# Docking a two-helix face on a phenylalanine loop

The most distinctive feature of this site is a phenylalanine carried on a loop, an aromatic side chain that the starting binder met with both of its helices. The target is a DUF5348 domain-containing protein from Paenibacillaceae; DUF marks a domain of unknown function. The binder is a 77-residue minibinder. Structures and outcomes alike are best read as sensible guesses from a model, since nothing here was measured.

Target sequence: MRRYECLESFYIDKKDDNGFSTDSEIVIEAGGVWTDSEEEYRFVGGEVRLETADGLWIELPRRMVNQYFKEQ

Starting binder: SIKEKIEKIASLVVSSFEKRVAKRPGEAGVHRELYLEYLEYYDQLIAHARRIGDEELAASIAAQKAAFEERYGHYLN

Here is the predicted structure of the unmutated complex.
């Protein structure tokens, strides 16, 4: 499994339990450590699915992973 | 299963769309952007169905997308 550290905080749209965007945003905090799940399914079609040990998930285009994260 | 996830999400696209449009009454530009966003959800679901090799499911979702376009395509105006 590949691990990523968030290098700078950024906002994304909050997704509901079914992967649809809401009108709310969440912050992805600098210093957070995420794991590339490598799961085939994508709730929102992002190229990369990142998960925390607590079960939070996000799906991002590769461009945003390259912009905000560093592989460990 | 992945098939069950795809079917569940596909079954919720219309209600999710209508709820978000209803929250922004009169905002035609926002409604147009929501319509385009929700077309992308259908495309994502179709792609997932094909990735797991379920062409019947993919065709079913494509039919749902076509019905969505027919009913809500006026948001592009």
């Amino acid at each position: 499994m590949r691990r990523y550290e968030c290098l700078e905080s950024f906002y994304i749209d909050k997704k509901d339990d079914n992967g649809f965007s809401t009108d709310s945003e969440i912050v992805i905090e600098a210093g957070g450590v995420w794991t590339d799940s490598e799961e085939e399914y994508r709730f929102v079609g992002g190229e990369v699915r990142l998960e925390t040990a607590d079960g939070l998930w996000i799906e991002l285009p590769r461009r945003m992973v390259n912009q905000y994260f560093k592989e460990q | 299963s992945i098939k069950e996830k795809i079917e569940k999400i596909a079954s919720l696209v219309v209600s999710s769309f209508e709820k978000r449009v209803a929250k922004r009454p009169g905002e035609a530009g926002v409604h147009r952007e929501l319509y385009l966003e929700y077309l992308e959800y259908y495309d994502q679901l179709i792609a997932h169905a094909r990735r797991i090799g379920d062409e019947e499911l993919a065709a079913s979702i494509a039919a749902q997308k076509a019905a969505f376009e027919e009913r809500y395509g006026h948001y592009l105006n």

That phenylalanine is F20. N18, S21 and D23 lie close to it in sequence, and a second stretch, E40 to G45, completes the site. In the starting design, helix 1 placed I9, L12, V13 and S16 against F20, while I2, K5 and I6 leaned on the target's Y41. Helix 2 added its own Y38 and Y41 at F20. Both chains have an E40 and a Y41, so the text says whose is meant.

## Around F20 and the R42 backbone

The first candidate joined two swaps, S16N/H48N. S16, in helix 1, lay against F20. H48, in helix 2, touched the target's Y41 and R42 and hydrogen-bonded to the backbone of R42. The pair is computed to be favorable, and both swaps entered the baseline. N16 still met F20, and N48 kept Y41 and the backbone hydrogen bond. The binder's E37 gained a hydrogen bond to S21, while K5 lost its salt bridge with the target's E39. Asparagine probably suits position 48 because it is compact yet still polar, though the two swaps were not separated.

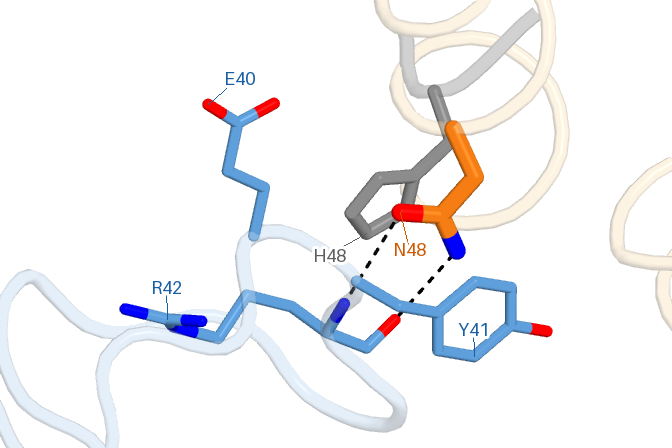
Close-up of H48N beside the target's E40, Y41 and R42, with the old side chain in gray, the new one in orange and the target's residues in blue. Throughout, dashed lines are the polar contacts of just the one model drawn; the text follows the consensus of the predictions, so the two can differ.

The next candidate, K8Q/N16S, changed two helix 1 positions. K8 only grazed N18, and N16 rested against F20. It came out behind in the prediction, so the baseline stood. Q8 still grazed N18 and S16 still reached F20, but I2 lost the target's Y41 and Q44 lost G45. Serine is smaller than asparagine and probably offered F20 less surface.

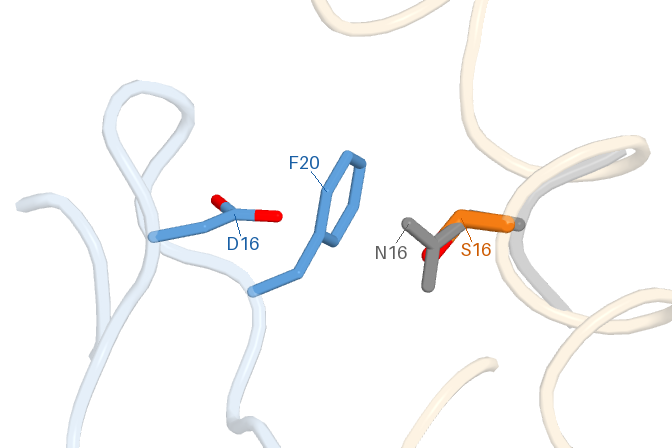
Close-up of N16S with the target's D16 and F20.

R20Q/Y38W followed. R20, in helix 1, hydrogen-bonded to the backbone of S21 and formed a salt bridge with D23; Y38, in helix 2, lay against F20. Predicted affinity was essentially unchanged, and the baseline was kept. Q20 made only marginal contact with S21 and D23, while W38 stayed on F20. E37 now paired with the target's K15 but sat near the like charge of D13. Neutral glutamine cannot replace a salt bridge; the larger aromatic ring may have compensated, though the pair cannot prove it.

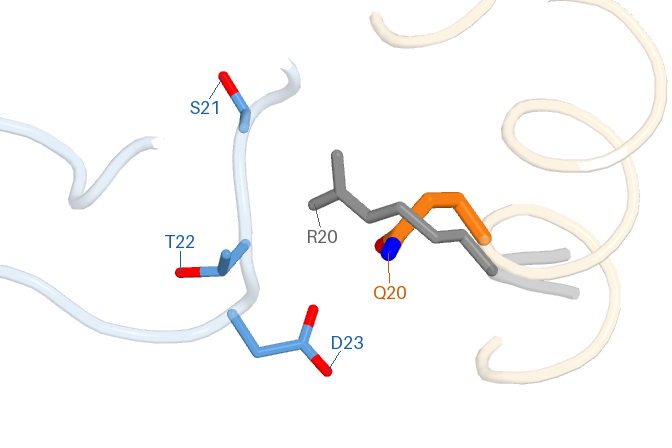
Close-up of R20Q with the target's S21, T22 and D23.

In V13I/Y38Q, both original side chains touched F20, V13 from helix 1 and Y38 from helix 2. Predicted affinity fell sharply, and the baseline held. I13 stayed on F20, but Q38 lost its hold on the target. I6 also lost the target's Y41, and the hydrogen bonds from R20 and E37 to S21 disappeared. A likely factor is that glutamine has no aromatic ring to set against F20.

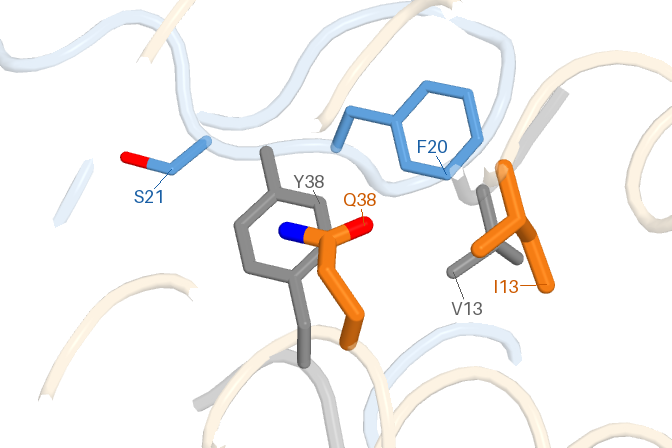
Close-up of V13I and Y38Q with the target's F20 and S21.

R20L/N48K altered the R20 link to S21 and D23 together with N48, which touched the target's Y41 and hydrogen-bonded to the backbone of R42. The candidate underperformed in silico by a wide margin and was dropped. Neither new side chain had a reliable predicted placement, so contacts cannot explain the result. Leucine's lack of charge beside D23 is one plausible cause.

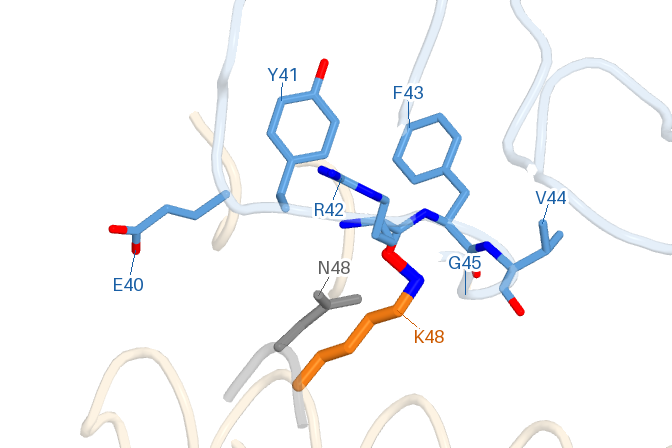
Close-up of N48K with the target's E40, Y41, R42, F43, V44 and G45.

I2M/N48L touched two residues that both met the target's Y41, I2 from helix 1 and N48 from helix 2, the latter also bonded to the backbone of R42. The combination is computed to be strongly unfavorable, leaving the baseline as it was. M2 and L48 both kept Y41, but the hydrogen bond vanished, and K5 and I6 lost Y41. Leucine's side chain is nonpolar and cannot make that bond, which probably contributed.

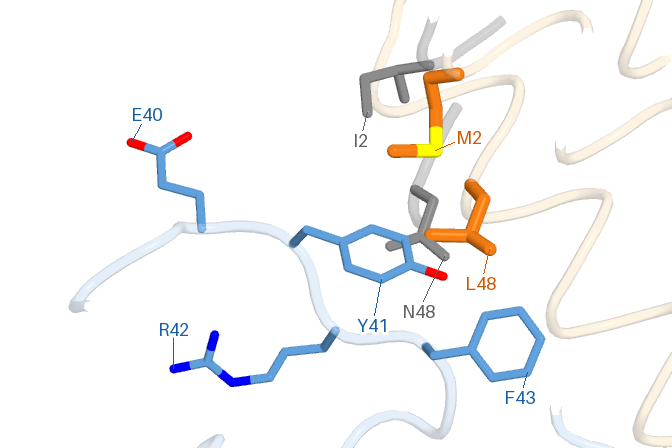
Close-up of N48L and I2M with the target's E40, Y41, R42 and F43.

## The N18 edge and the stretch from R42 to G45

K8R/Q44T paired K8, which merely grazed N18, with Q44, a helix 2 residue lying against F43, V44 and G45. This candidate outperformed the baseline in silico, and both swaps were carried forward. R8 hydrogen-bonded to N18, and T44 touched R42, F43 and V44. Arginine's extended, polar side chain likely helped at N18, but the share owed to each swap is unknown.

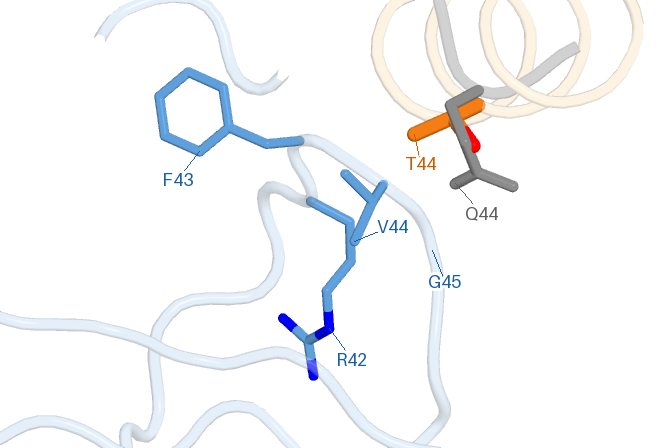
Close-up of Q44T with the target's R42, F43, V44 and G45.

I2V/I9M worked on the nonpolar face of helix 1, where I2 met the target's Y41 and I9 met N18, F20 and F43. It came out far behind in the prediction, and the baseline remained. V2 kept Y41, whereas M9 touched G19 and F20 and gave up N18 and F43. L12 gained N18, T44 lost R42 and F43, and R51 came near the like charge of R42. Reduced nonpolar contact at F43 may be part of the reason.

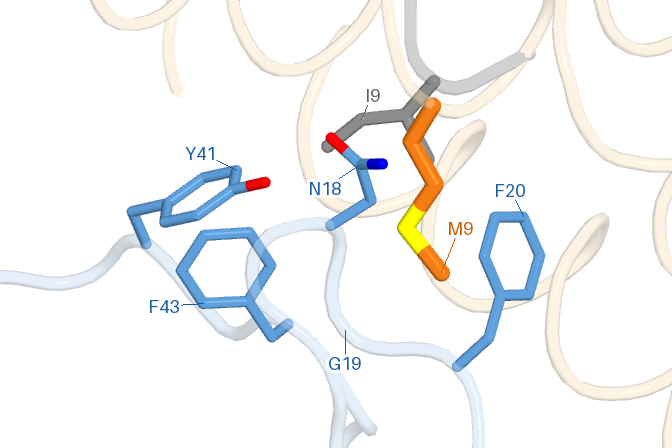
Close-up of I9M with the target's N18, G19, F20, Y41 and F43.

I6F/N48V again involved two contacts with the target's Y41, from I6 in helix 1 and from N48, which also held the backbone of R42. Predicted affinity fell by a large amount, and the candidate was set aside. Neither F6 nor V48 was placed reliably, so the contacts are uninformative. Valine, being nonpolar, could not have supplied the hydrogen bond.

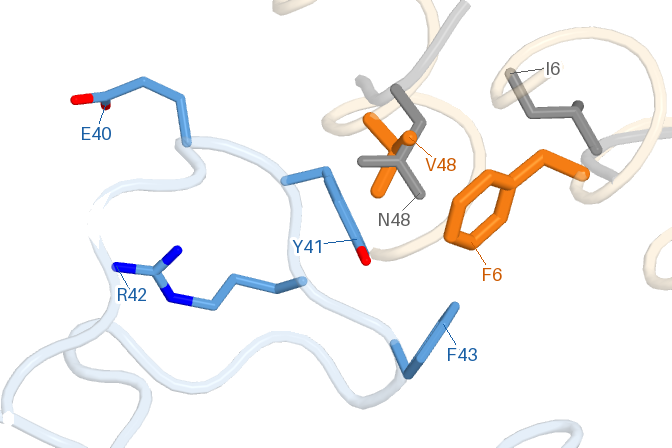
Close-up of N48V and I6F with the target's E40, Y41, R42 and F43.

I6S/K23Q replaced I6, which lay on the target's Y41, and K23, a helix 1 residue in a salt bridge with D23. The pair is computed to be markedly unfavorable, and the baseline did not change. Again there was no dependable placement for either side chain. Serine is small and polar, so it probably had little to offer the aromatic ring of Y41.

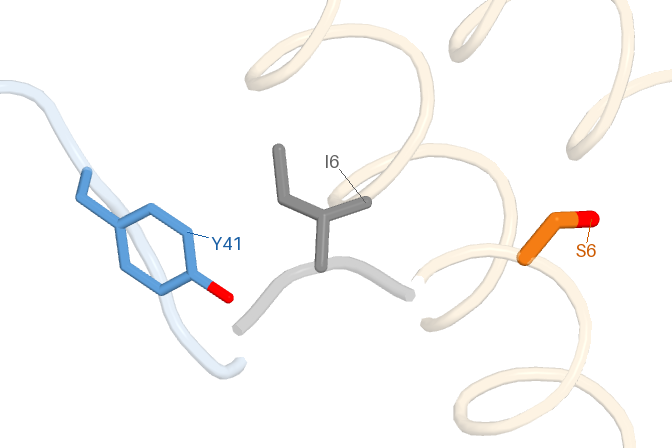
Close-up of I6S, laid onto the earlier design's pose, with the target's Y41.

R8N/L12I returned to the N18 edge, where R8 held its hydrogen bond to N18 and L12, also in helix 1, lay on F20. The candidate underperformed in silico, and heavily; the baseline was retained. N8 lost contact with the target, although I12 kept F20 and added N18. T44 lost F43. Asparagine is much shorter than arginine, which may be why the link to N18 was lost.

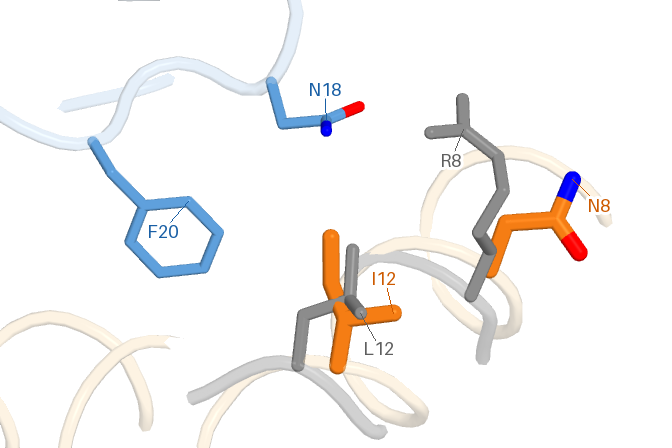
Close-up of L12I and R8N with the target's N18 and F20.

V13L/N48K combined V13, on F20, with N48, on the target's Y41 and the R42 backbone. Far lower predicted affinity was the result, and neither swap was kept. Neither side chain settled into a trustworthy position, so no contact accounts for the drop. Lysine does bring a positive charge towards the target's R42, which may be unwelcome.

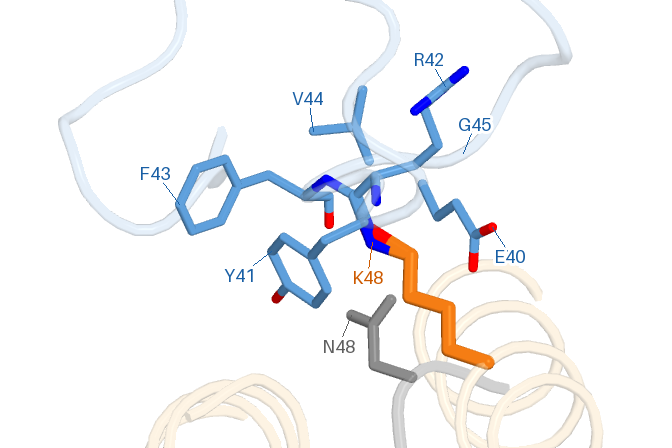
Close-up of N48K with the target's E40, Y41, R42, F43, V44 and G45.

## From E40 across to S21

E37N/R51Y changed two helix 2 residues. E37 hydrogen-bonded to S21; R51 lay against the target's E40 and hydrogen-bonded to its backbone. The candidate came out well behind in the prediction, so the baseline stayed. N37 lost its target contact, Y51 kept E40 without the hydrogen bond, and T44 lost F43. Tyrosine lacks the positive charge that suits acidic E40, a probable part of the loss.

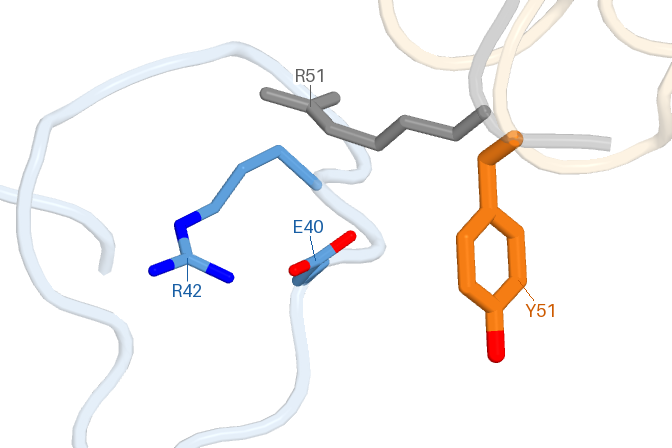
Close-up of R51Y with the target's E40 and R42.

Y41V/T44W concerned the binder's own Y41, which touched F20 and V44 and hydrogen-bonded to both the side chain and the backbone of S21, and T44, which lay along R42, F43 and V44. It is computed to be heavily unfavorable, and the baseline was unaltered. V41 only brushed F20, while W44 met V44 and G45. R20 and E37 also lost their hydrogen bonds to S21. Valine has neither an aromatic ring nor a hydroxyl, which fits the lost contacts.

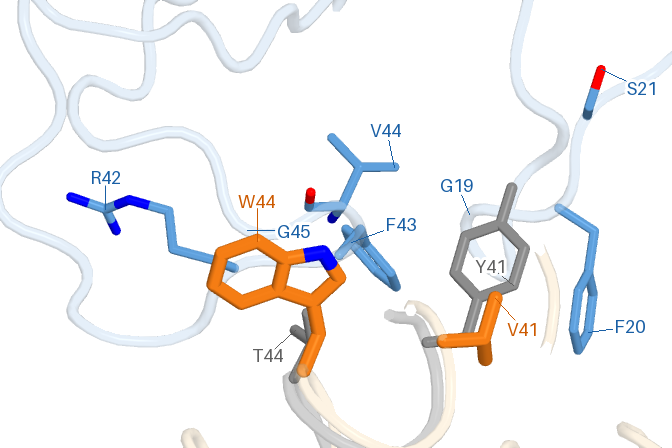
Close-up of T44W and Y41V with the target's G19, F20, S21, R42, F43, V44 and G45.

K5R/R8P altered K5, which lay on the target's Y41, and R8, which hydrogen-bonded to N18. Predicted affinity dropped steeply, and the baseline was left in place. R5 took up hydrogen bonds to N18 and to the backbone of D17, but P8 touched nothing on the target. I2 gained F43, K3 gained the target's Y41, and the binder's Y41 exchanged its bond to the S21 side chain for one to the backbone of G19. R20 lost the S21 backbone and T44 lost F43. Proline has no polar side chain to offer N18, and the new contacts evidently did not compensate in the model.

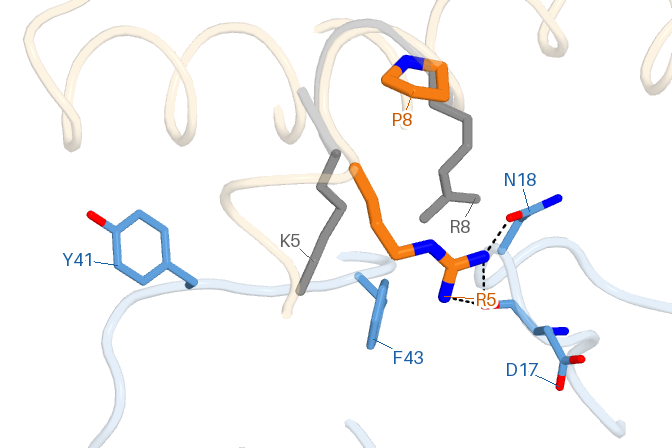
Close-up of K5R and R8P with the target's D17, N18, Y41 and F43.

L12F/K23I paired L12, on F20, with K23, in its salt bridge with D23. This one underperformed in silico, plainly but not drastically, and the baseline continued. F12 remained on F20 and I23 made no lasting contact. R20, E37 and the binder's Y41 each lost a hydrogen bond to S21. Phenylalanine's extra bulk may have disturbed that network.

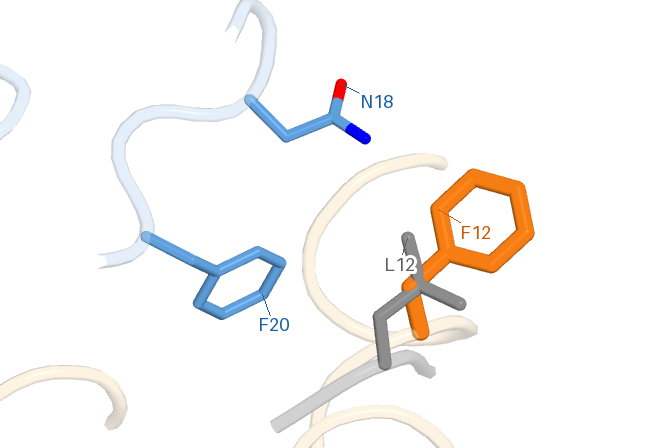
Close-up of L12F with the target's N18 and F20.

I6E/Y41F changed I6, on the target's Y41, and the binder's Y41, on F20 and V44 with its hydrogen bonds to S21. The candidate is computed to be very unfavorable, and the baseline was kept. E6 still touched the target's Y41 and hydrogen-bonded to it. F41 met G19 and F20, but V44 and the S21 bonds were gone; R20 and E37 lost S21 too, and T44 lost F43. Phenylalanine keeps the ring but lacks the hydroxyl, a likely reason for the lost bonds.

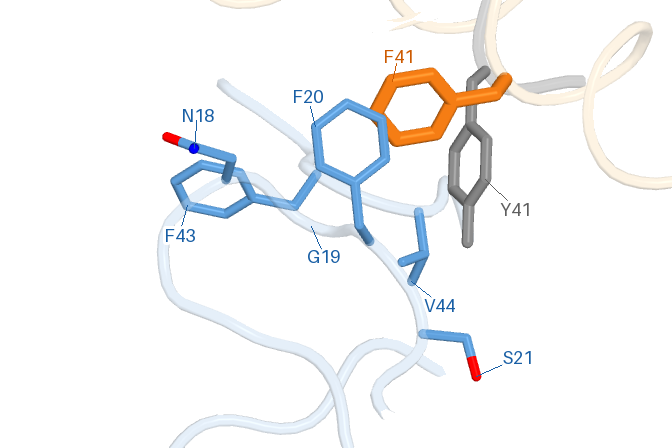
Close-up of Y41F with the target's N18, G19, F20, S21, F43 and V44.

## The F20 contacts and the D23 charge

I9N/N16W struck two helix 1 contacts: I9, on N18, F20 and F43, and N16, on F20. Predicted affinity fell far below the baseline, which stood. No reliable placement emerged for N9 or W16, so the contacts leave the cause open. Polar asparagine is probably a poor match for the aromatic surface that I9 covered.

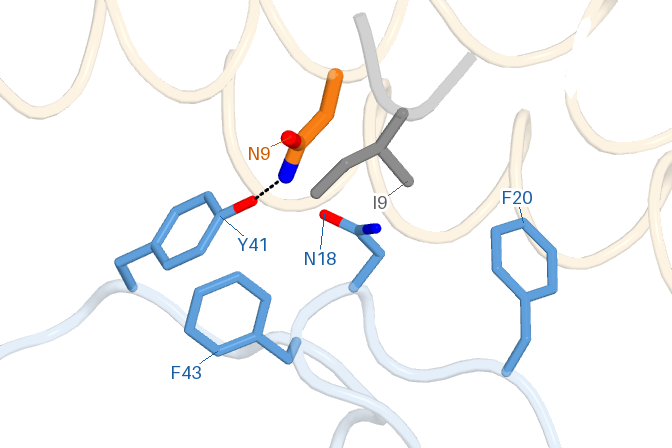
Close-up of I9N with the target's N18, F20, Y41 and F43.

K23A/L45Y removed K23's salt bridge with D23 and changed L45, a helix 2 residue that just grazed the target's Y41. The candidate came out ahead in the prediction, and both swaps joined the baseline. A23 made no target contact, and Y45 only skimmed F20 and F43. R24 formed a salt bridge with D23, while T44 lost F43. R24 probably made up for the positive charge lost at position 23; what Y45 added is unclear.

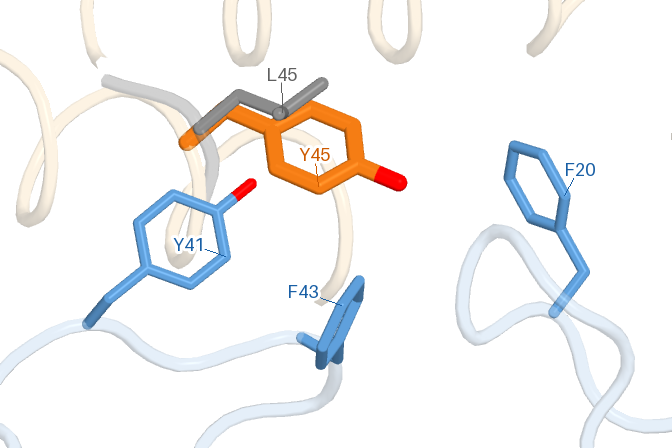
Close-up of L45Y with the target's F20, Y41 and F43.

That last baseline was the overall best. It carried S16N/H48N, K8R/Q44T and K23A/L45Y, and its predicted affinity was far above that of the starting design.

Final binder: SIKEKIERIASLVVSNFEKRVAARPGEAGVHRELYLEYLEYYDTYIANARRIGDEELAASIAAQKAAFEERYGHYLN

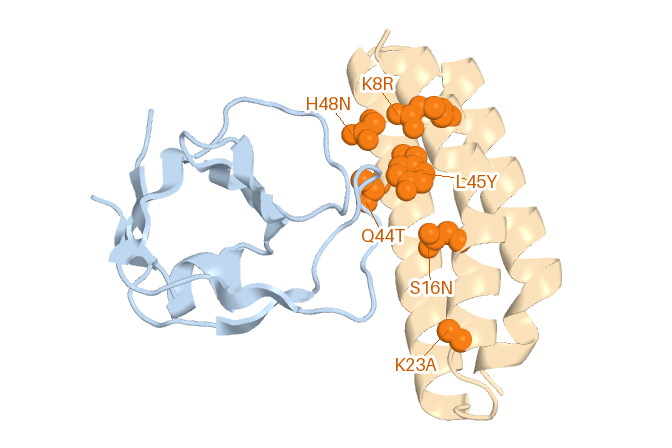
The whole final complex, with the target in pale blue, the binder in pale orange and the side chains that differ from the start as orange spheres.

## What this target wants from a binder

The predictions favor a nonpolar helix 1 face against F20 and the target's Y41, built from I2, I6, I9, L12 and V13. Every replacement tried there belonged to a losing pair, so the pattern is consistent but no single position is proven. Polar residues at 6 and 9 look especially risky.

From helix 2, they favor an aromatic residue at 38, where tryptophan was tolerated in one pair and glutamine appeared in a heavy loss. At 41 they favor tyrosine, which offers both a ring and a hydroxyl; valine and phenylalanine each featured in large losses.

Polar contacts frame that core. Asparagine is favored at 48, by the R42 backbone, since lysine, leucine and valine all came in poor pairs. Arginine is favored at 8, for N18, over the shorter or nonpolar choices tried. Asparagine at 16 looks preferable to serine or tryptophan, and threonine at 44 to tryptophan, again only from paired swaps. E37 and R51 are best kept together, because they were tested only as a pair.

D23 calls for positive charge nearby, but not from one fixed residue: K23 could go when R24 took over. R20 is the other partner, with glutamine tolerated in one pair and leucine part of a large predicted loss. The main things to avoid are trading the nonpolar core for polar groups, and giving up the hydrogen bonds to S21 and the R42 backbone.